# Changes to a minibinder against a bacterial tyrosine phosphatase domain

The target was a bacterial protein containing a tyrosine-specific protein phosphatase domain.

Target sequence: MDAASRQAPRTRGEPSVGPSLRHWGVVWERRLTRSGIPKDDLAWQWLRGQGVRSIVTFRMQNDTDYGRFGFERVLRLPISGNPPANPPRRDQAEEFLRFIQDPQNAPVHMHCNSGRDRTGMMAALARYSIDGWPMEKAIEEARSYRHGEDLPPKRMAWLYKWARQHKPGSHRLNR

Starting binder sequence: PPPPTFSPDMTYSQKFELFYNWYMKNIGGDDDAEALAAAARSGDDDGENPEATQRFERRFDRALAQ

Predicted complex (target, then binder):
Amino acid sequence: MDAASRQAPRTRGEPSVGPSLRHWGVVWERRLTRSGIPKDDLAWQWLRGQGVRSIVTFRMQNDTDYGRFGFERVLRLPISGNPPANPPRRDQAEEFLRFIQDPQNAPVHMHCNSGRDRTGMMAALARYSIDGWPMEKAIEEARSYRHGEDLPPKRMAWLYKWARQHKPGSHRLNR
Amino acid sequence: PPPPTFSPDMTYSQKFELFYNWYMKNIGGDDDAEALAAAARSGDDDGENPEATQRFERRFDRALAQ
């Protein structure tokens, strides 16, 4: 594996002409993006203007009126923050993996609070389970949003347990 | 008021949302409810109030076990 693989494709920073979105990233071009929770109406409006149809949120809080920004679908998968830094439940993971692959939902934007931890865990799950990445590569991408730090131990352990129970790409659906 | 009753067809996430909304309205005293709300407002740190979150989780886990 060369140095280019350690710097595997990720998108950082804010859009060149849009509002600031914390810890912004592209998982699948024009299909799945990620960030921290947008900080104001302008950021939400920008996401909708880019064509985002669906939101996935991992926050516990139910304090955002996604409908007033024109998003067509919202999948709520609440996961507690730190502590306890819980992993998702299996049914949350499976619902997530189905939702982000359904073309009727695309483009999808996913977020937690910071965009680094719960979102990073779920992005790693998608990379492993759909894109077929080795789990170590998916976790390295999560580190890149966290200044090189690992996800919390419970979330790391859950991802590796998932990788022992499922083959890479096992949840990929037909295009 | 008593905690919500979960129907058999609810997903974990639906139960979580129902219980969280009830909890924030009715339980946890002002300290826990305010701590969870303040964590939401801060914006950048997923781990902002561990004790309030753990108390919520223990109550939710008990409700799920019913």

All structures described here, and all gains, losses or absences of effect, were estimated by computation rather than measured.

1. F56D was predicted to destabilize the complex greatly relative to the starting design. Phe56, in the binder's third helix, had packed against target Met60, and with aspartate there no reliable binding arrangement emerged. A small, charged side chain is probably a poor partner for the nonpolar methionine. The starting design remained the best so far.

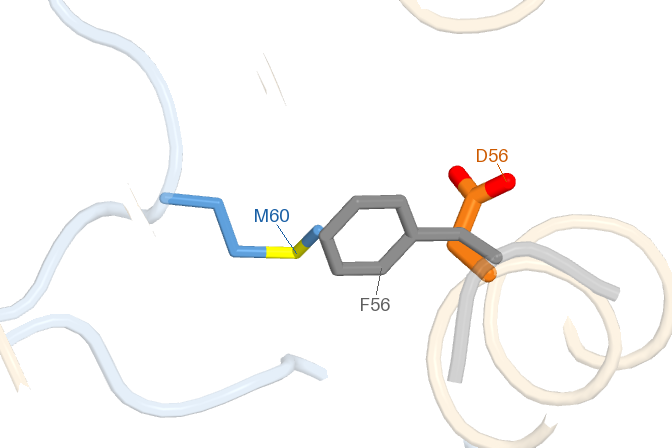
F56D near target Met60, with the variant laid onto the earlier design's pose; in close-ups the old side chain is gray, the new one orange and target residues blue. In every panel, a dashed line is a polar contact in that particular model; the text goes by what most predictions agree on, which may be fewer bonds.

2. D45L also brought a large predicted destabilization of the complex and was discarded. Binder Asp45, in a loop, had only grazed target Asn113, yet the variant could not be placed with confidence. That faint contact does not explain the result, although this acidic loop may need a polar residue here.

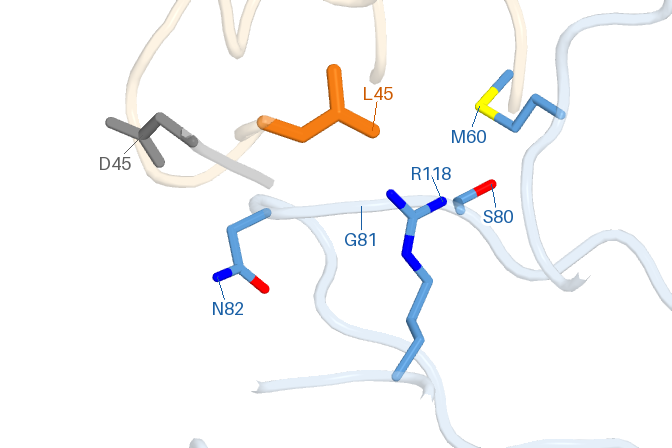
D45L near target Gly81, Asn82 and Arg118, with the variant laid onto the earlier design's pose.

3. With F16L, the complex was predicted to be far less stable. Phe16, in the binder's first helix, had rested on target Met60 and Pro78, whereas the leucine variant had no dependable pose. Leucine is also hydrophobic, so the size and flat face of the ring probably mattered. Phenylalanine was retained.

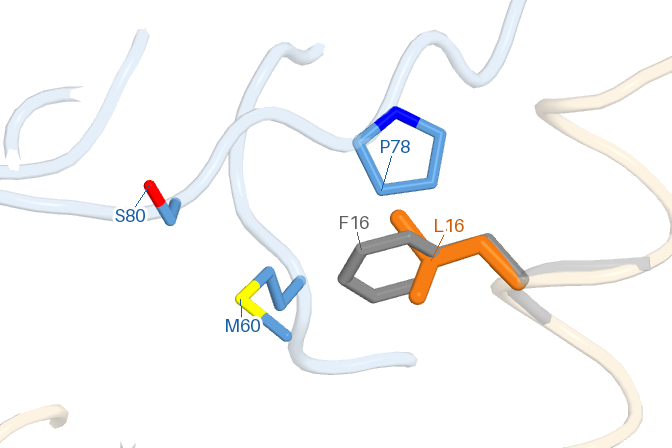
F16L with target Met60, Pro78 and Ser80.

4. G28A+L36F was predicted to stabilize the complex greatly. In the binder's second helix, Leu36 had scarcely reached target Met60 and Gln61, whereas Phe36 packed against Met60. Binder position 28, in a loop, made no lasting target contact as glycine or alanine.

The acidic loop also rearranged its contacts. Binder Asp44 traded a backbone hydrogen bond to target Arg116 for a salt bridge with it and a backbone hydrogen bond to Asn113. Binder Asp45 gained a main-chain hydrogen bond with target Asn82, while binder Asp46 released target Ser114. Better coverage of the methionine or a less flexible backbone at position 28 could have helped, but neither change was tested alone. Both were carried forward in the new best design so far.

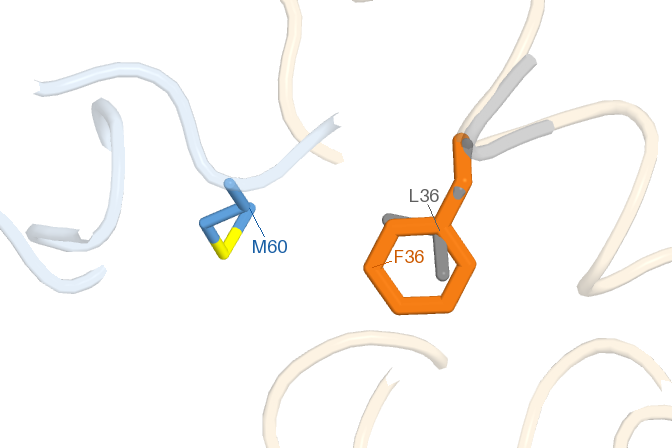
L36F with target Met60.

5. Y20E+D45E was predicted to destabilize the complex strongly and was not kept. In the binder's first helix, Tyr20 had packed on target Met60, while Glu20 formed a salt bridge with target Arg76. Binder Glu45 preserved aspartate's hydrogen bond to target Ser114 and salt bridge with Arg118, but lost the hydrogen bonds to the backbones of Asn82 and Ser114. The binder shifted, drawing its Ser13 away from target Leu77 and Gln92. The new salt bridge apparently did not offset these losses, though the effects of the two changes could not be separated.

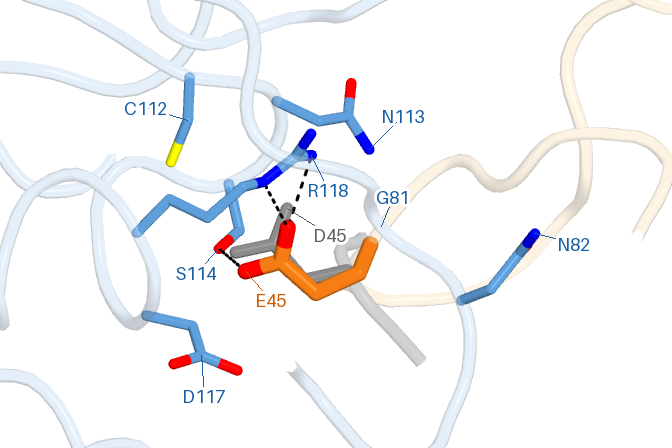
D45E with target Asn82, Ser114, Asp117 and Arg118.

6. A large predicted destabilization of the complex followed S42D, which was set aside. Ser42, at the end of the binder's second helix, had lightly touched target Asn113, and aspartate found no steady partner. Despite some new contacts, including binder Phe56 on target Met60, binder Asp44 lost its salt bridge with target Arg116 and binder Asp45 its main-chain bond with target Asn82. Another negative charge beside the acidic loop may have disturbed its fit.

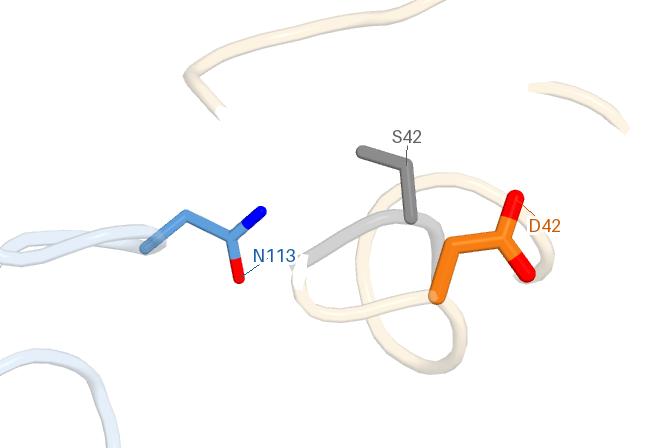
S42D with target Asn113.

7. Y20E+A39S was predicted to destabilize the complex. Binder position 20 again exchanged packing on target Met60 for a salt bridge with Arg76. In the second helix, binder Ala39 had made a backbone hydrogen bond to target Asn113, whereas Ser39 merely brushed Gln61. The binder shifted much as in variant 5, suggesting that the shared Y20E drove the movement, although it was never tested alone. Neither change was kept.

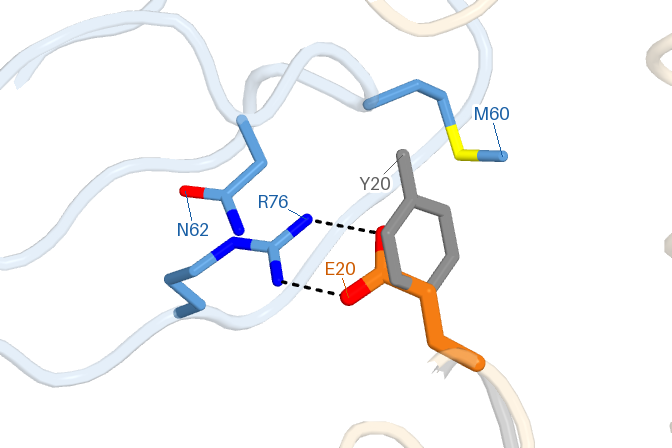
Y20E with target Met60, Asn62 and Arg76, with the old binder laid onto the new pose.

8. Y12A was predicted to leave the complex much less stable. Tyr12, in the binder's first helix, had packed against target Arg89 and Gln92 and made a backbone hydrogen bond to Asp91. Alanine instead lay against Asp91 and Gln92, with a backbone hydrogen bond to Glu95. As the binder moved, its Ser13 lost target Leu77 and Gln92, and its Tyr20 left target Met60. The large ring probably helped hold the whole helix in position, and it was retained.

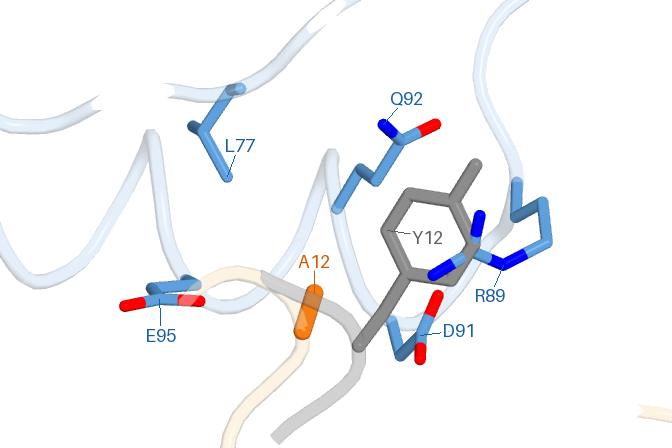
Y12A with target Arg89, Asp91, Gln92 and Glu95, with the old binder laid onto the new pose.

9. For T11W+L64K, the prediction was a strong destabilization of the complex. Binder Thr11, just before the first helix, had barely met target Asp91 and Glu95, whereas tryptophan packed on Glu95 and Arg98. In the third helix, binder Leu64 had grazed target Arg89; lysine formed a salt bridge with Asp91 but brought a like charge close to Arg89. The binder shifted, and its Tyr12 lost the packing on Arg89. The new contacts may have come at the expense of better ones, and both changes were dropped.

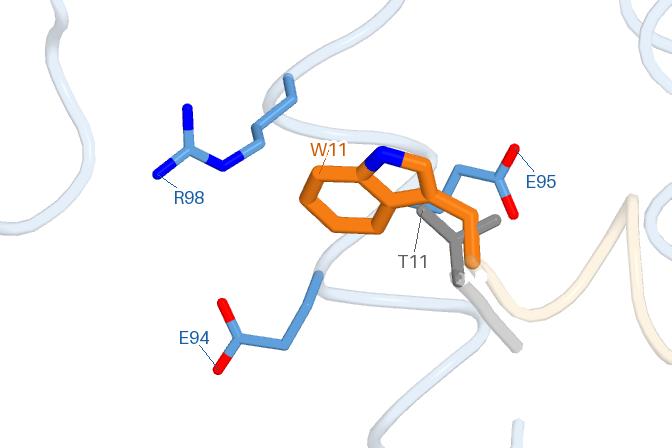
T11W with target Glu94, Glu95 and Arg98, with the old binder laid onto the new pose.

10. E17N was predicted to stabilize the complex. Glu17, in the binder's first helix, had formed a hydrogen bond to target Asn62 and a salt bridge with Arg76. Asparagine gave up these interactions and packed against Arg76 and Pro78. Exposed salt bridges often contribute little because they compete with water, so a shorter, neutral side chain may have fitted this surface better. The variant, carrying E17N+G28A+L36F, became the best design so far.

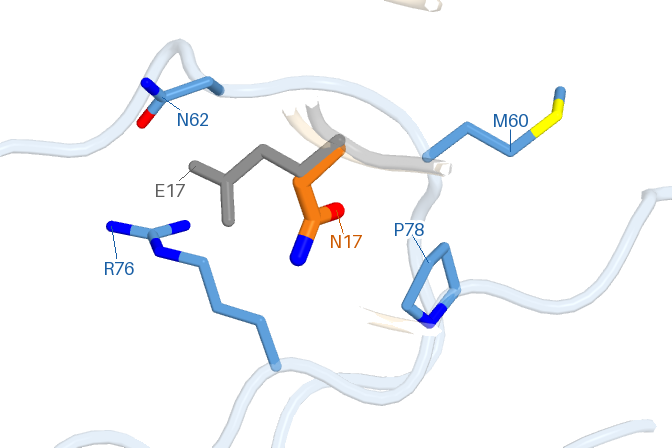
E17N with target Asn62, Arg76 and Pro78.

11. S42E was predicted to destabilize the complex severely. Binder Ser42 had been in only light contact with target Lys39 and Asn113, and glutamate made a backbone hydrogen bond to Lys39. As with S42D, however, the neighboring loop rearranged, breaking the salt bridge from binder Asp44 to target Arg116 and the main-chain bond from binder Asp45 to target Asn82. The shared pattern suggested that an acidic side chain here unsettled the loop, and serine stayed.

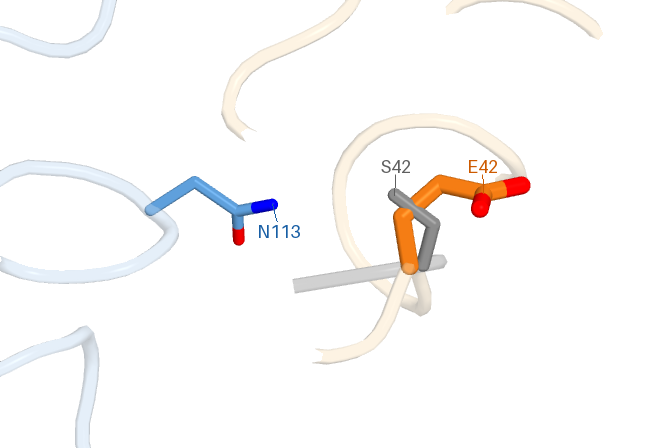
S42E with target Asn113.

12. The complex was predicted to be greatly destabilized by Y12D+D44Y, and the variant was discarded. Binder Tyr12 had packed on target Arg89 and Gln92, while binder Asp44 had bonded to target Asn113 and paired with Arg116. No trustworthy pose remained in which to examine the replacements. Losing the ring at position 12 had already been costly in variant 8, and tyrosine at position 44 cannot form a salt bridge, so either change could have contributed.

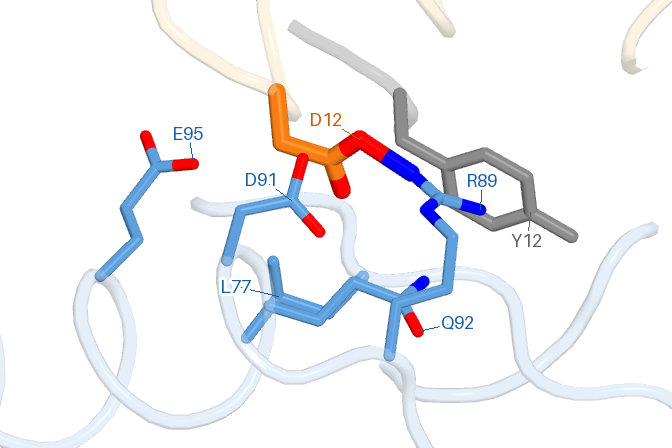
Y12D with target Arg89, Asp91, Gln92 and Glu95.

13. E48R produced a large predicted destabilization of the complex and was not adopted. Binder Glu48, in the loop, had lain against target Gly81, Asn82 and Pro83, sharing a main-chain hydrogen bond with Asn82. Arginine hardly touched Asn82 and Pro83, and binder Asp45 and Asp46 also lost their hydrogen bonds to Asn82. The longer, positive side chain probably disrupted the close fit between the binder and target loops.

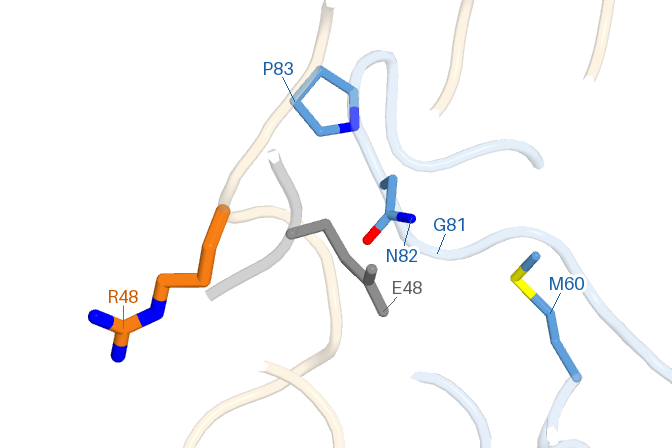
E48R with target Gly81, Asn82 and Pro83.

14. T53W was predicted to make the complex far less stable. Thr53, in the binder's third helix, had packed against target Pro84, but the tryptophan variant could not be positioned reliably. A space that suited threonine was probably too tight for the bulky indole ring. Threonine was kept.

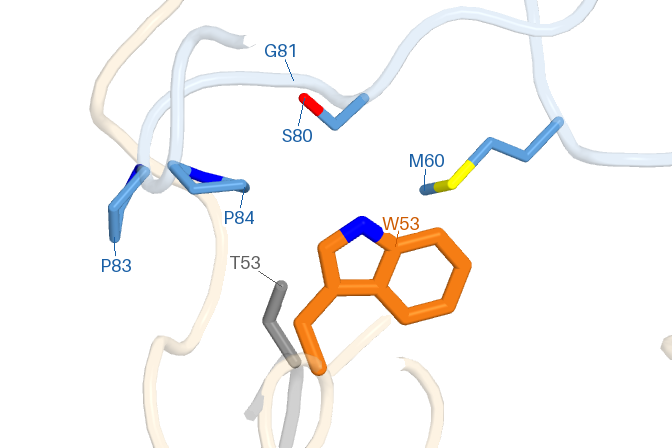
T53W near target Met60, Pro83 and Pro84, with the variant laid onto the earlier design's pose.

15. With E57D, a strong destabilization of the complex was predicted. Glu57, in the binder's third helix, had formed a hydrogen bond to target Asn86, whereas aspartate made no persistent contact. Binder Asp45 and Asp46 lost their hydrogen bonds to target Asn82, although new ones appeared along the first helix. Because the charge was unchanged, the shorter reach of aspartate was the likely cause. The change was dropped.

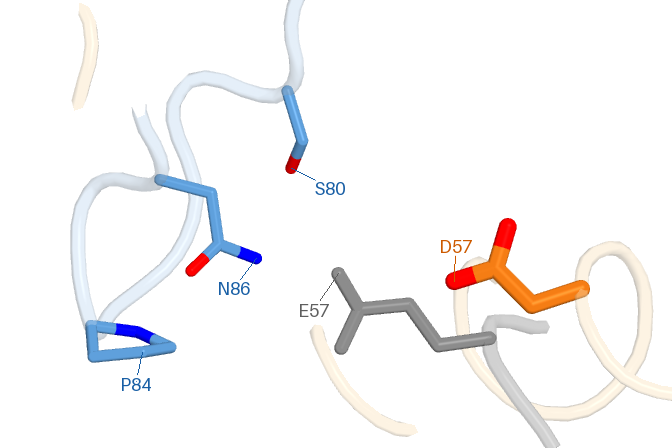
E57D with target Ser80, Pro84 and Asn86.

16. A40N+D44E was predicted to destabilize the complex. Ala40, in the binder's second helix, had packed on target Gln61, while asparagine hydrogen-bonded to Arg59 and Asp63. Binder Glu44 kept the backbone hydrogen bond to target Asn113 but lost the salt bridge with Arg116. Binder Asp45 also parted from target Asn82 and Arg118. The added polar contacts apparently failed to compensate for a looser loop, and neither change was carried forward.

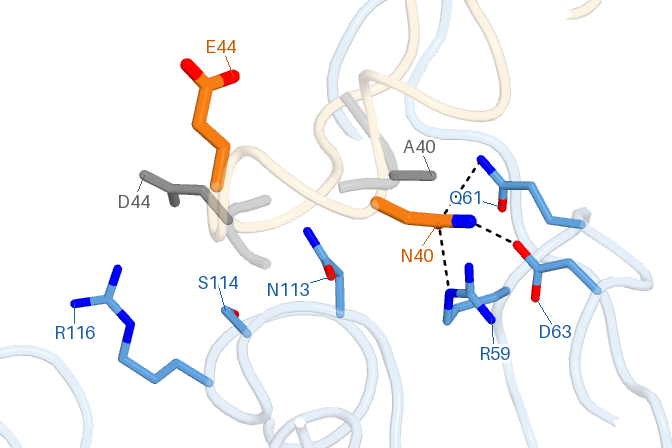
A40N+D44E with target Arg59, Gln61, Asp63, Asn113 and Arg116.

17. S13E was predicted to destabilize the complex greatly. Ser13, in the binder's first helix, had nestled against target Leu77 and Pro78 while hydrogen-bonding to Gln92. With glutamate, the binder had no well-defined placement. This partly nonpolar site probably could not accommodate a larger, charged group, and serine was retained.

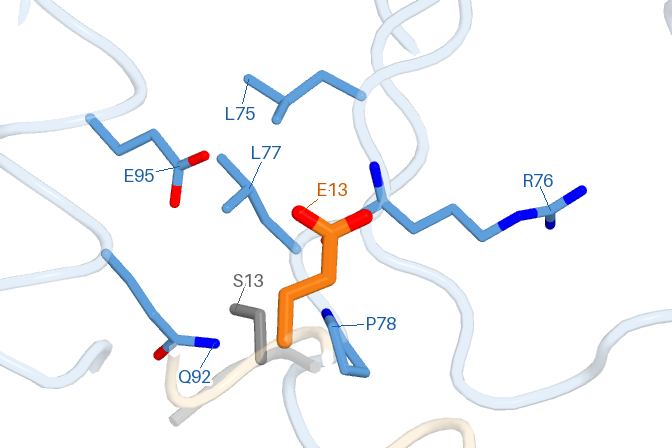
S13E near target Leu77, Pro78, Gln92 and Glu95, with the variant laid onto the earlier design's pose.

18. Y20L+D44E led to a large predicted destabilization of the complex and was discarded. Binder Tyr20 had packed on target Met60 and Gln61, and binder Asp44 had engaged target Asn113 and Arg116. The variant yielded no convincing pose. Leucine may have covered the methionine less well, and glutamate had failed to maintain the Arg116 salt bridge in variant 16, but neither effect was isolated.

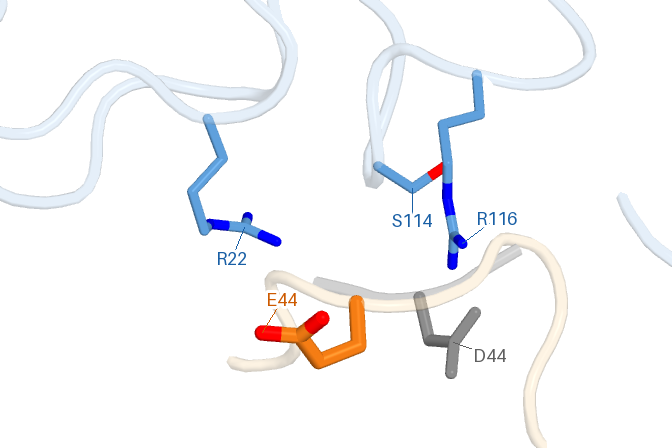
D44E with target Arg22, Ser114 and Arg116.

The best design overall was variant 10, carrying E17N+G28A+L36F. It had a confidently modelled interface and was predicted to form a much more stable complex than the starting design.

Final binder sequence: PPPPTFSPDMTYSQKFNLFYNWYMKNIAGDDDAEAFAAAARSGDDDGENPEATQRFERRFDRALAQ

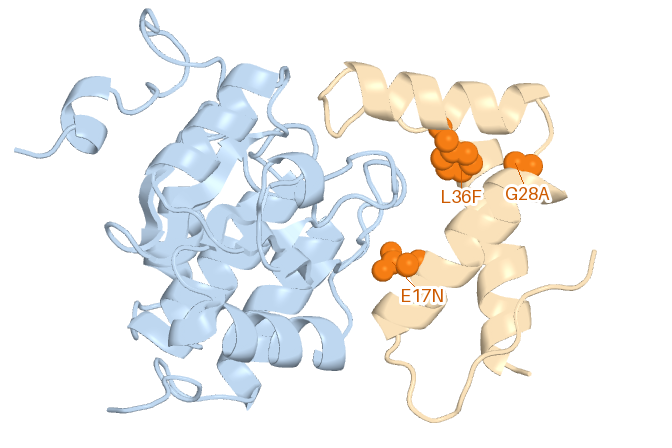
The final complex, with the target pale blue, the binder pale orange and the side chains that differ from the start as orange spheres.

The predictions favored aromatic binder side chains around target Met60 and Pro78: Phe16, Phe56 and, on the evidence of paired changes only, Tyr20 and Phe36. Along the binder's first helix, they also favored the large Tyr12 against target Arg89 and Gln92, the small Ser13 against Leu77 and Pro78, and neutral Asn17 over glutamate beside Arg76.

The binder's acidic loop carried another part of the interface, with Asp44 paired to target Arg116, Asp45 to Arg118, and Asp45, Asp46 and Glu48 all bonded to target Asn82. In the third helix, the predictions preferred the compact Thr53 against target Pro84 and the reach of Glu57 toward Asn86.

They disfavored replacing the interface aromatics with smaller residues, adding negative charge at binder positions 13 or 42, reversing the charge at 48, and adding bulk at 53. Even exchanges between aspartate and glutamate appeared only in variants predicted to be less stable, and new salt bridges gave no net benefit when established packing and loop contacts were lost.